# Design review: a minibinder against an archaeal metal-binding protein

Target, a metal-binding protein from Archaea, possibly a single domain of it: MPKHFKRGVKREHHFLKGLEKPLEEIARIPGVKKVIPGRIYASDSRGFEIKVTRETQTGLKLVAKSDGSVQEVFLVVDKADRKGVWREIESLAEEWGK

Starting minibinder, 86 residues: QSPFVDIVESFVGDNKSINVAIDKKEKTLYIFISIDGELVDSLDKEYTPESLDKQLEKFLEFIKKEYEDEELEKQAEKFVELVKKQ

This is the structural model for those sequences.
Amino acid sequence: MPKHFKRGVKREHHFLKGLEKPLEEIARIPGVKKVIPGRIYASDSRGFEIKVTRETQTGLKLVAKSDGSVQEVFLVVDKADRKGVWREIESLAEEWGK
Amino acid sequence: QSPFVDIVESFVGDNKSINVAIDKKEKTLYIFISIDGELVDSLDKEYTPESLDKQLEKFLEFIKKEYEDEELEKQAEKFVELVKKQ
Repeated sequence: MPKHFKRGVKREHHFLKGLEKPLEEIARIPGVKKVIPGRIYASDSRGFEIKVTRETQTGLKLVAKSDGSVQEVFLVVDKADRKGVWREIESLAEEWGK
Repeated sequence: QSPFVDIVESFVGDNKSINVAIDKKEKTLYIFISIDGELVDSLDKEYTPESLDKQLEKFLEFIKKEYEDEELEKQAEKFVELVKKQ
């Protein structure tokens, strides 16, 4: 575990590699203004999963799992769009689980 | 307008995390604070060159007051210097 977190200006280096394409799809959902990477930590479960965990003051928070790691992801979404974006993410996540 | 940001940093202590992001095109600072994996506060705020320095100083004061963690303070100070340099 790095005690000093990575700093960078390139967004691809901030996301777990397995999450880049799924998060690009999420970024294209109408209403999603920003997709902001958060902390990365180890998971006790393997596999792929993206889940909306809660609404925030600025949008929605996701937990995204890939290959035994988890990344927090913060979406900026205006309040009026949050329910629609949430449902669309659930639909995408179900599609990816096939 | 891009859905991605230019500068990202995560600060992690015991059971707390702070995630900070800056979008230079839209001149917006984002801060997300979590305790025990639960988001307890979030902020997005447009900035000018002058107000960004002020907001970053407030961020440093918040970290010093809330966490009392010297290593975290050093990490946050280096982040602020990086932002000012860019």

The site centers on the target strand from K33 to R39, with F74, V76 and the R54 to K61 stretch alongside. It offers hydrophobic side chains among positively charged ones, and the binder meets it mainly with an N-terminal loop and four strands. All structures and outcomes here are computed, and none has been checked by experiment. Each candidate carries mutations to the best binder so far, called the reference.

## F4H and L43F

The binder's loop residue F4 rests on target F15 and V35, while L43, on strand 4, grazes target T58. This candidate's predicted binding is weaker than that of the reference. No reliable pose emerges. Polar histidine may suit the hydrophobic patch poorly, though either mutation could be responsible.

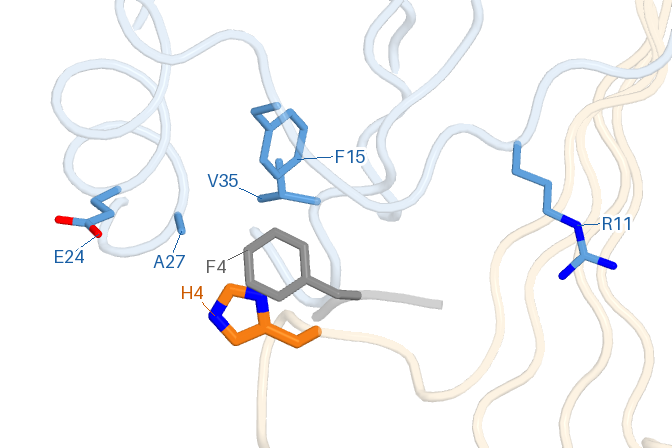
F4H near target F15 and V35, with the old side chain gray, the new one orange and target residues blue. Only one of the repeated predictions is pictured each time, with dashes for its possible hydrogen bonds; some don't hold up in repeat predictions, and the text doesn't count them.

## S10L and E71T

S10, on binder strand 1, lies against target R39; E71, in helix 2, has no stable contact. When both mutations are applied, binding is expected to weaken. The complex is too uncertain to show why, but leucine may crowd the space beside R39.

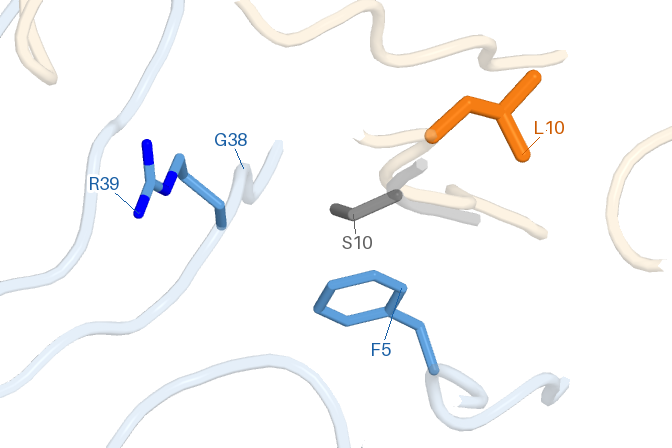
S10L, overlaid on the reference pose, near target F5, G38 and R39.

## D6I and Y30V

D6, on binder strand 1, brushes target K10, and Y30, on strand 3, covers target I36 and V76. Here the pair lowers predicted binding. The new side chains cannot be placed with confidence; valine plausibly lacks the ring's reach across that hydrophobic surface.

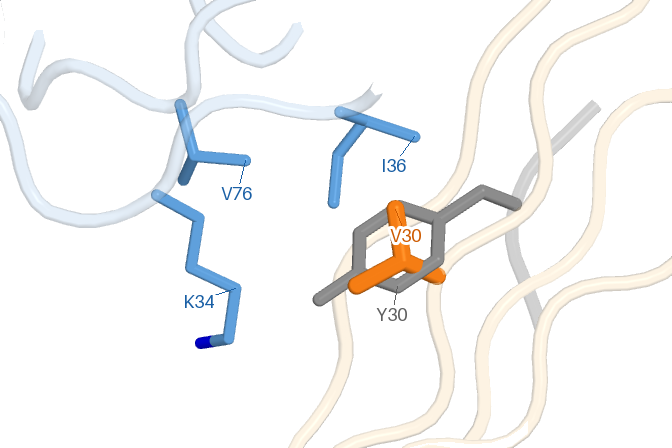
Y30V beside target K34, I36 and V76.

## E9Q and S10W

On binder strand 1, E9 forms a salt bridge with target R7, and S10 meets target R39. With these mutations, binding is predicted to go down. There is no dependable pose, but a second setback involving a bulky residue at position 10 suggests limited room.

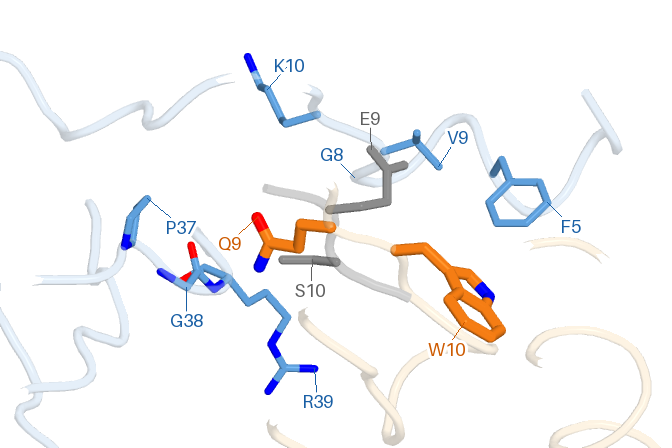
E9Q and S10W among target G8 to K10 and P37 to R39.

## E9I and F32Y

Binder E9 pairs with target R7, while F32, on strand 3, sits on target I36 and F74. Modelled affinity comes out about even with the reference, which is retained. I9 touches target G8, and Y32 keeps the ring's contacts while adding a hydrogen bond to target T58. Binder L39 reaches target F74, but binder N19 loses its hydrogen bond to the target's R39 backbone. Gains and losses may cancel.

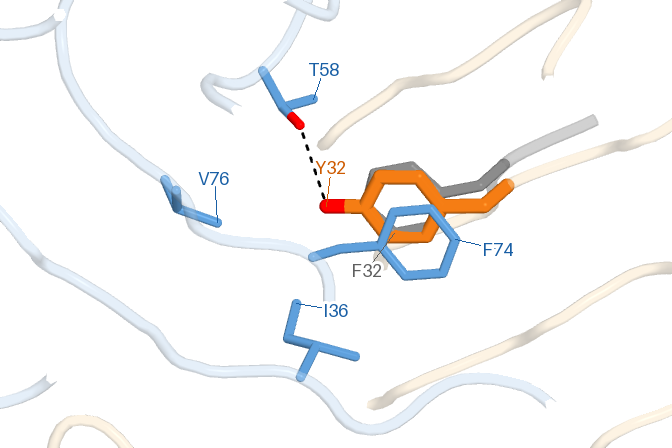
F32Y with target I36, T58, F74 and V76.

## E26Y and K78W

The binder's loop residue E26 makes a salt bridge with target K34; K78, in helix 2, has no lasting contact. Computed binding is weaker than that of the reference. No trustworthy pose results. Losing the charge pair is a plausible cause, though the tryptophan may contribute.

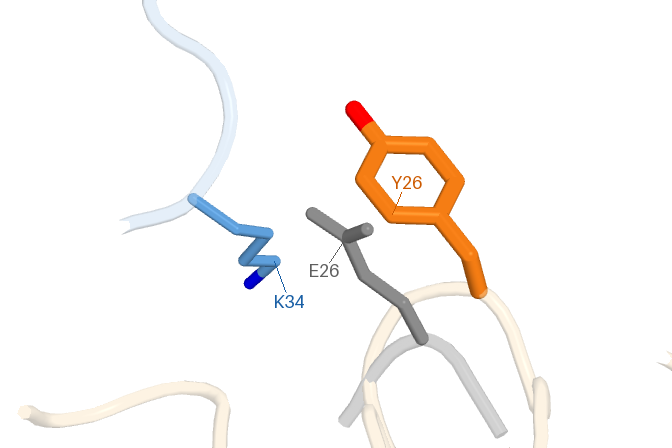
E26Y, overlaid on the reference pose, beside target K34.

## V8T and E9N

On binder strand 1, V8 leans on target P37 and E9 pairs with target R7. When both change, predicted binding stays much the same, and the reference stands. T8, shaped like valine, still meets P37, while N9 only skims target V9 and K10. The R7 salt bridge again appears dispensable.

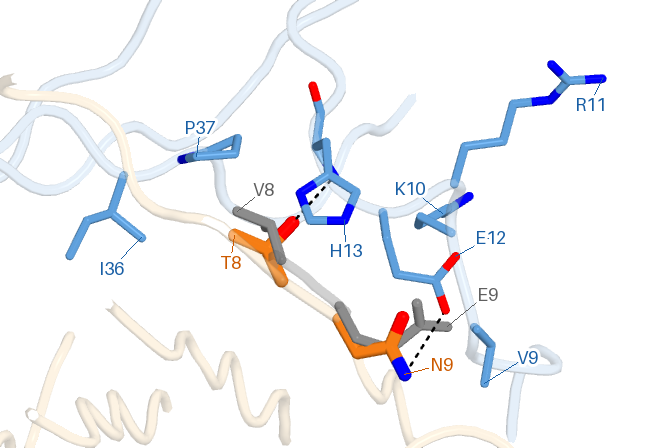
V8T and E9N near target V9, K10 and P37, with the old binder overlaid on the new pose.

## P3Q and L82Q

The binder's loop residue P3 touches target A27 and shares a backbone hydrogen bond with target V35; L82, in helix 2, just reaches target R7. Here the mutations keep modelled binding roughly steady and are not adopted. Q3 preserves both contacts, meets target K33 and hydrogen-bonds to the target backbone at A27 and V32, while Q82 stays marginal. The added bonds may only repay the cost of displacing water.

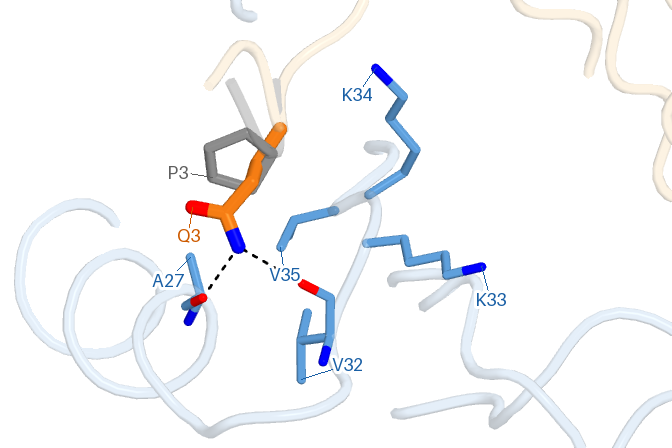
P3Q with target A27 and V32 to V35.

## I7Y and D36N

I7, on binder strand 1, grazes target V9, and the loop residue D36 has no consistent partner. With these mutations, binding is predicted to go up, and the candidate becomes the reference. Neither new side chain steadily touches the target. Binder S10 gains a hydrogen bond to the target's R39 backbone and binder Q75 meets target R7, so the benefit may be indirect.

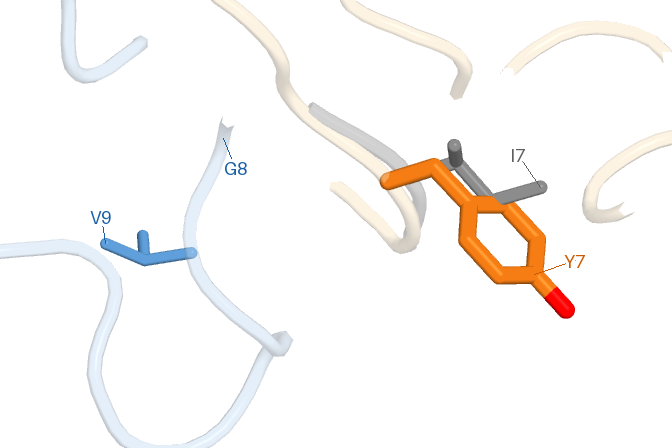
I7Y near target G8 and V9.

## S2E and F32V

The binder's loop residue S2 hydrogen-bonds through its backbone to target K34, and F32 covers target I36 and F74. Predicted affinity comes out far behind the reference. The pose is unresolved. Removing a central aromatic ring could leave a cavity, although the effect of S2E cannot be separated.

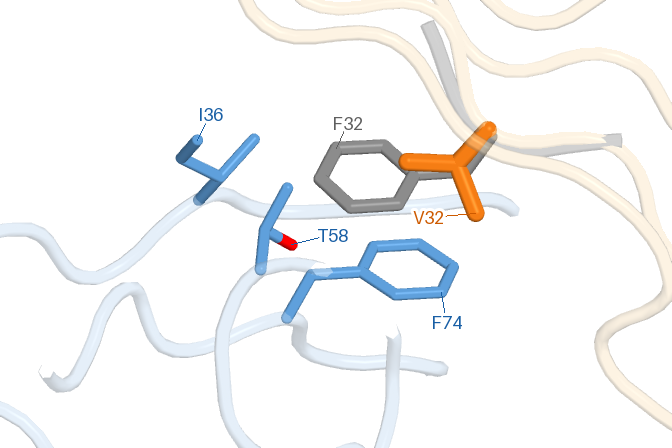
F32V, overlaid on the reference pose, with target I36, T58 and F74.

## F11L and Q75N

F11, on binder strand 1, has no stable target contact, while Q75, in helix 2, lies against target R7. This candidate's computed binding is far weaker than that of the reference. It yields no reliable pose, and the old contacts hardly explain so large a drop. F11 may support the binder's own fold.

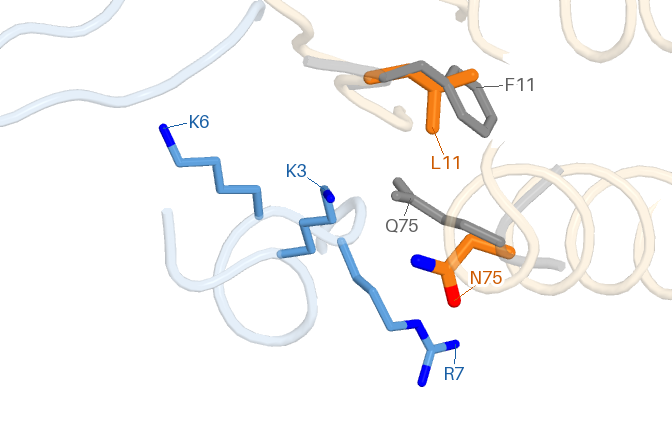
Q75N and F11L, overlaid on the reference pose, with target K3, K6 and R7.

## V8N and Y67F

Binder V8 now touches target H14 and P37; Y67, in helix 1, makes no steady contact. When both mutations are applied, binding is expected to strengthen, and both carry forward. The pose shifts, and binder E9 and Q75 no longer lie against target R7. N8 keeps P37 and hydrogen-bonds to the target's H13 backbone. Its amide may anchor that loop, though F67, still without a target partner, could help internally.

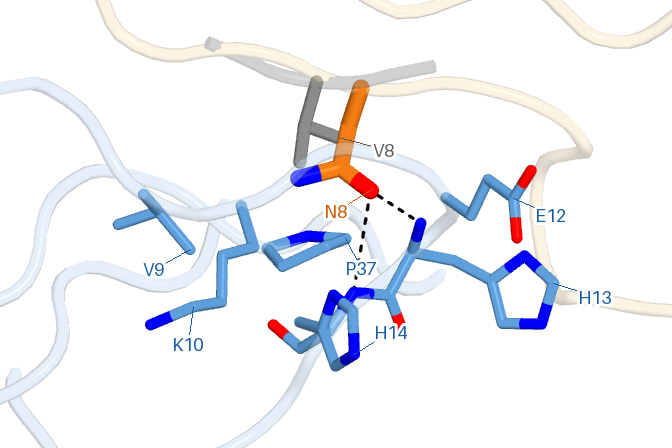
V8N beside target E12, H13, H14 and P37.

## S42T and D44E

On binder strand 4, S42 hydrogen-bonds to target T58, which D44 only brushes. Here the pair greatly raises predicted binding, giving a new reference. In a shifted pose, T42 hydrogen-bonds to target T56 and meets target G59, while E44 forms a salt bridge with target K33, probably through its extra length. Binder Y30 gains target K34, and binder F32 gains target L75 and V76, although binder F4, S10 and N19 lose some packing. The benefit may lie in this whole reseating.

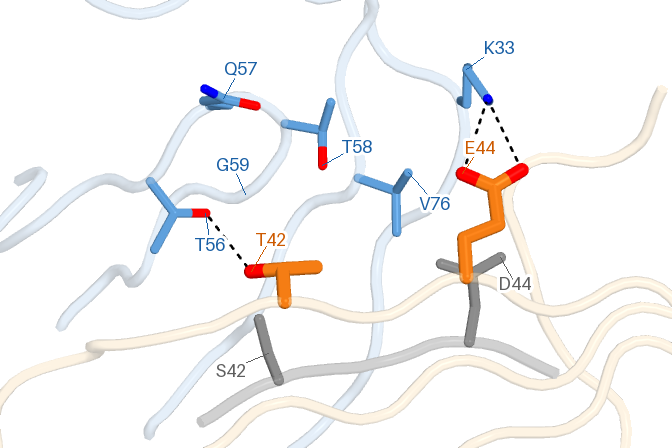
S42T and D44E with target K33 and T56 to G59.

## N8Y and E44V

Binder N8 touches target P37 and now bonds to the target's E12 backbone, while E44 pairs with target K33. With these mutations, binding is predicted to go down sharply. Y8 rests on target H14 and P37 and hydrogen-bonds to H14, but V44 merely grazes target T58. The new ring contacts apparently cannot replace the salt bridge and backbone bond.

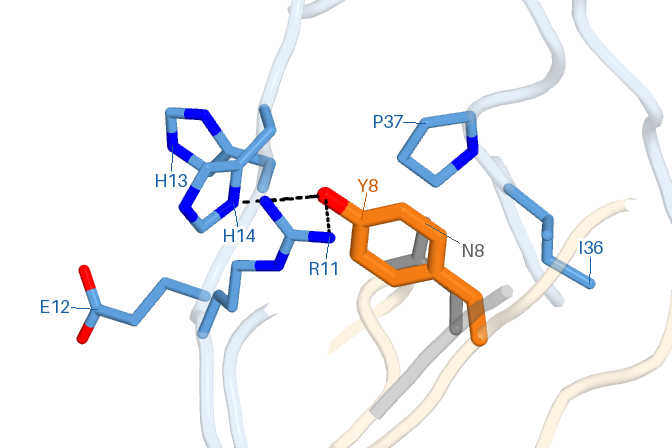
N8Y near target E12, H14 and P37.

## F32M and L39Q

Binder F32 covers target I36 and F74 to V76, and L39, on strand 4, nestles among target T56, G59 to K61 and F74. Modelled affinity comes out far behind the reference. M32 keeps only I36 and F74, and Q39 has no stable contact. The pose shifts, undoing the binder's T42 contacts and E44 salt bridge, which suggests that hydrophobic packing holds strand 4 in place.

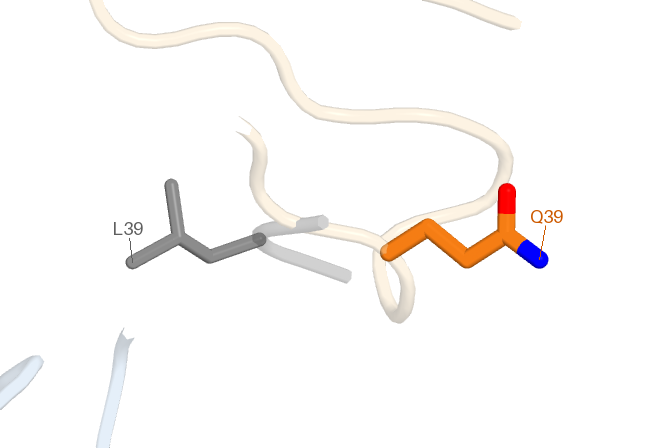
L39Q, with the old binder overlaid on the new pose and no target residue close enough to draw.

## F4Y and E9I

Binder F4 rests on target F15, and E9 now lacks a steady partner. Predicted binding is weaker than that of the reference. Y4 retains F15, while I9 meets target V9 and R11. Strand 1 gains backbone hydrogen bonds to target G8 and K10, but binder S10 loses its bond to target R39 and binder L39 leaves target F74. The trade seems unfavorable, though neither mutation is isolated.

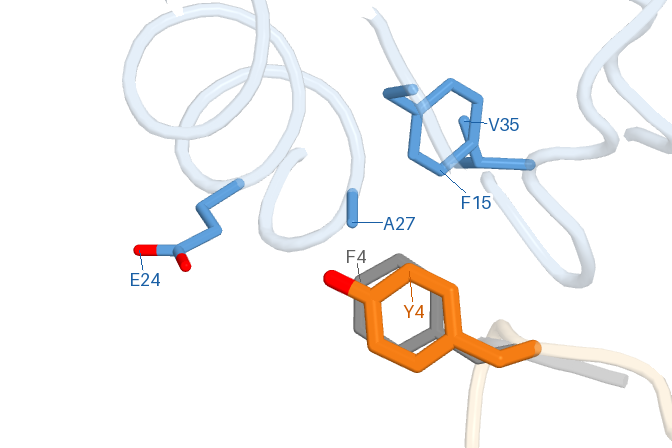
F4Y with target F15, E24, A27 and V35.

## What this target wants from a binder

The best design carries I7Y, V8N, D36N, S42T, D44E and Y67F. It has a confidently modelled interface and is predicted to bind far better than the start.

Final sequence: QSPFVDYNESFVGDNKSINVAIDKKEKTLYIFISINGELVDTLEKEYTPESLDKQLEKFLEFIKKEFEDEELEKQAEKFVELVKKQ

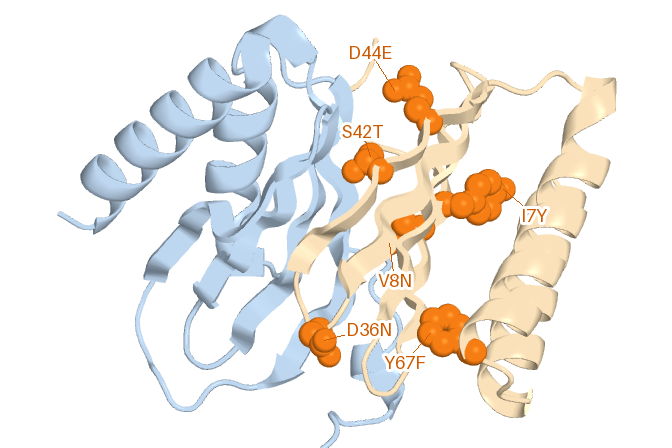
The final complex, with the target pale blue, the binder pale orange and mutated side chains as orange spheres.

The predictions favor a hydrophobic center: aromatic rings at binder positions 30 and 32 over target I36, F74 and V76, leucine at 39 against target L60 and F74, and phenylalanine at 4 on target F15 nearby. Around it they favor acids, with binder D23 and E26 facing target K34, E38 facing R54 and E44 reaching K33. Compact polar residues at binder positions 8, 10 and 42 supply hydrogen bonds to the target's E12 and R39 backbone and to T56.

They disfavor shrinking the central rings, making position 39 polar, adding bulk at 10, or removing the acids at 26 and 44. The salt bridge from position 9 looks optional, extra hydrogen bonds do not guarantee a gain, and residues outside the interface may still matter. Because the mutations come in pairs, each single-position preference remains an inference.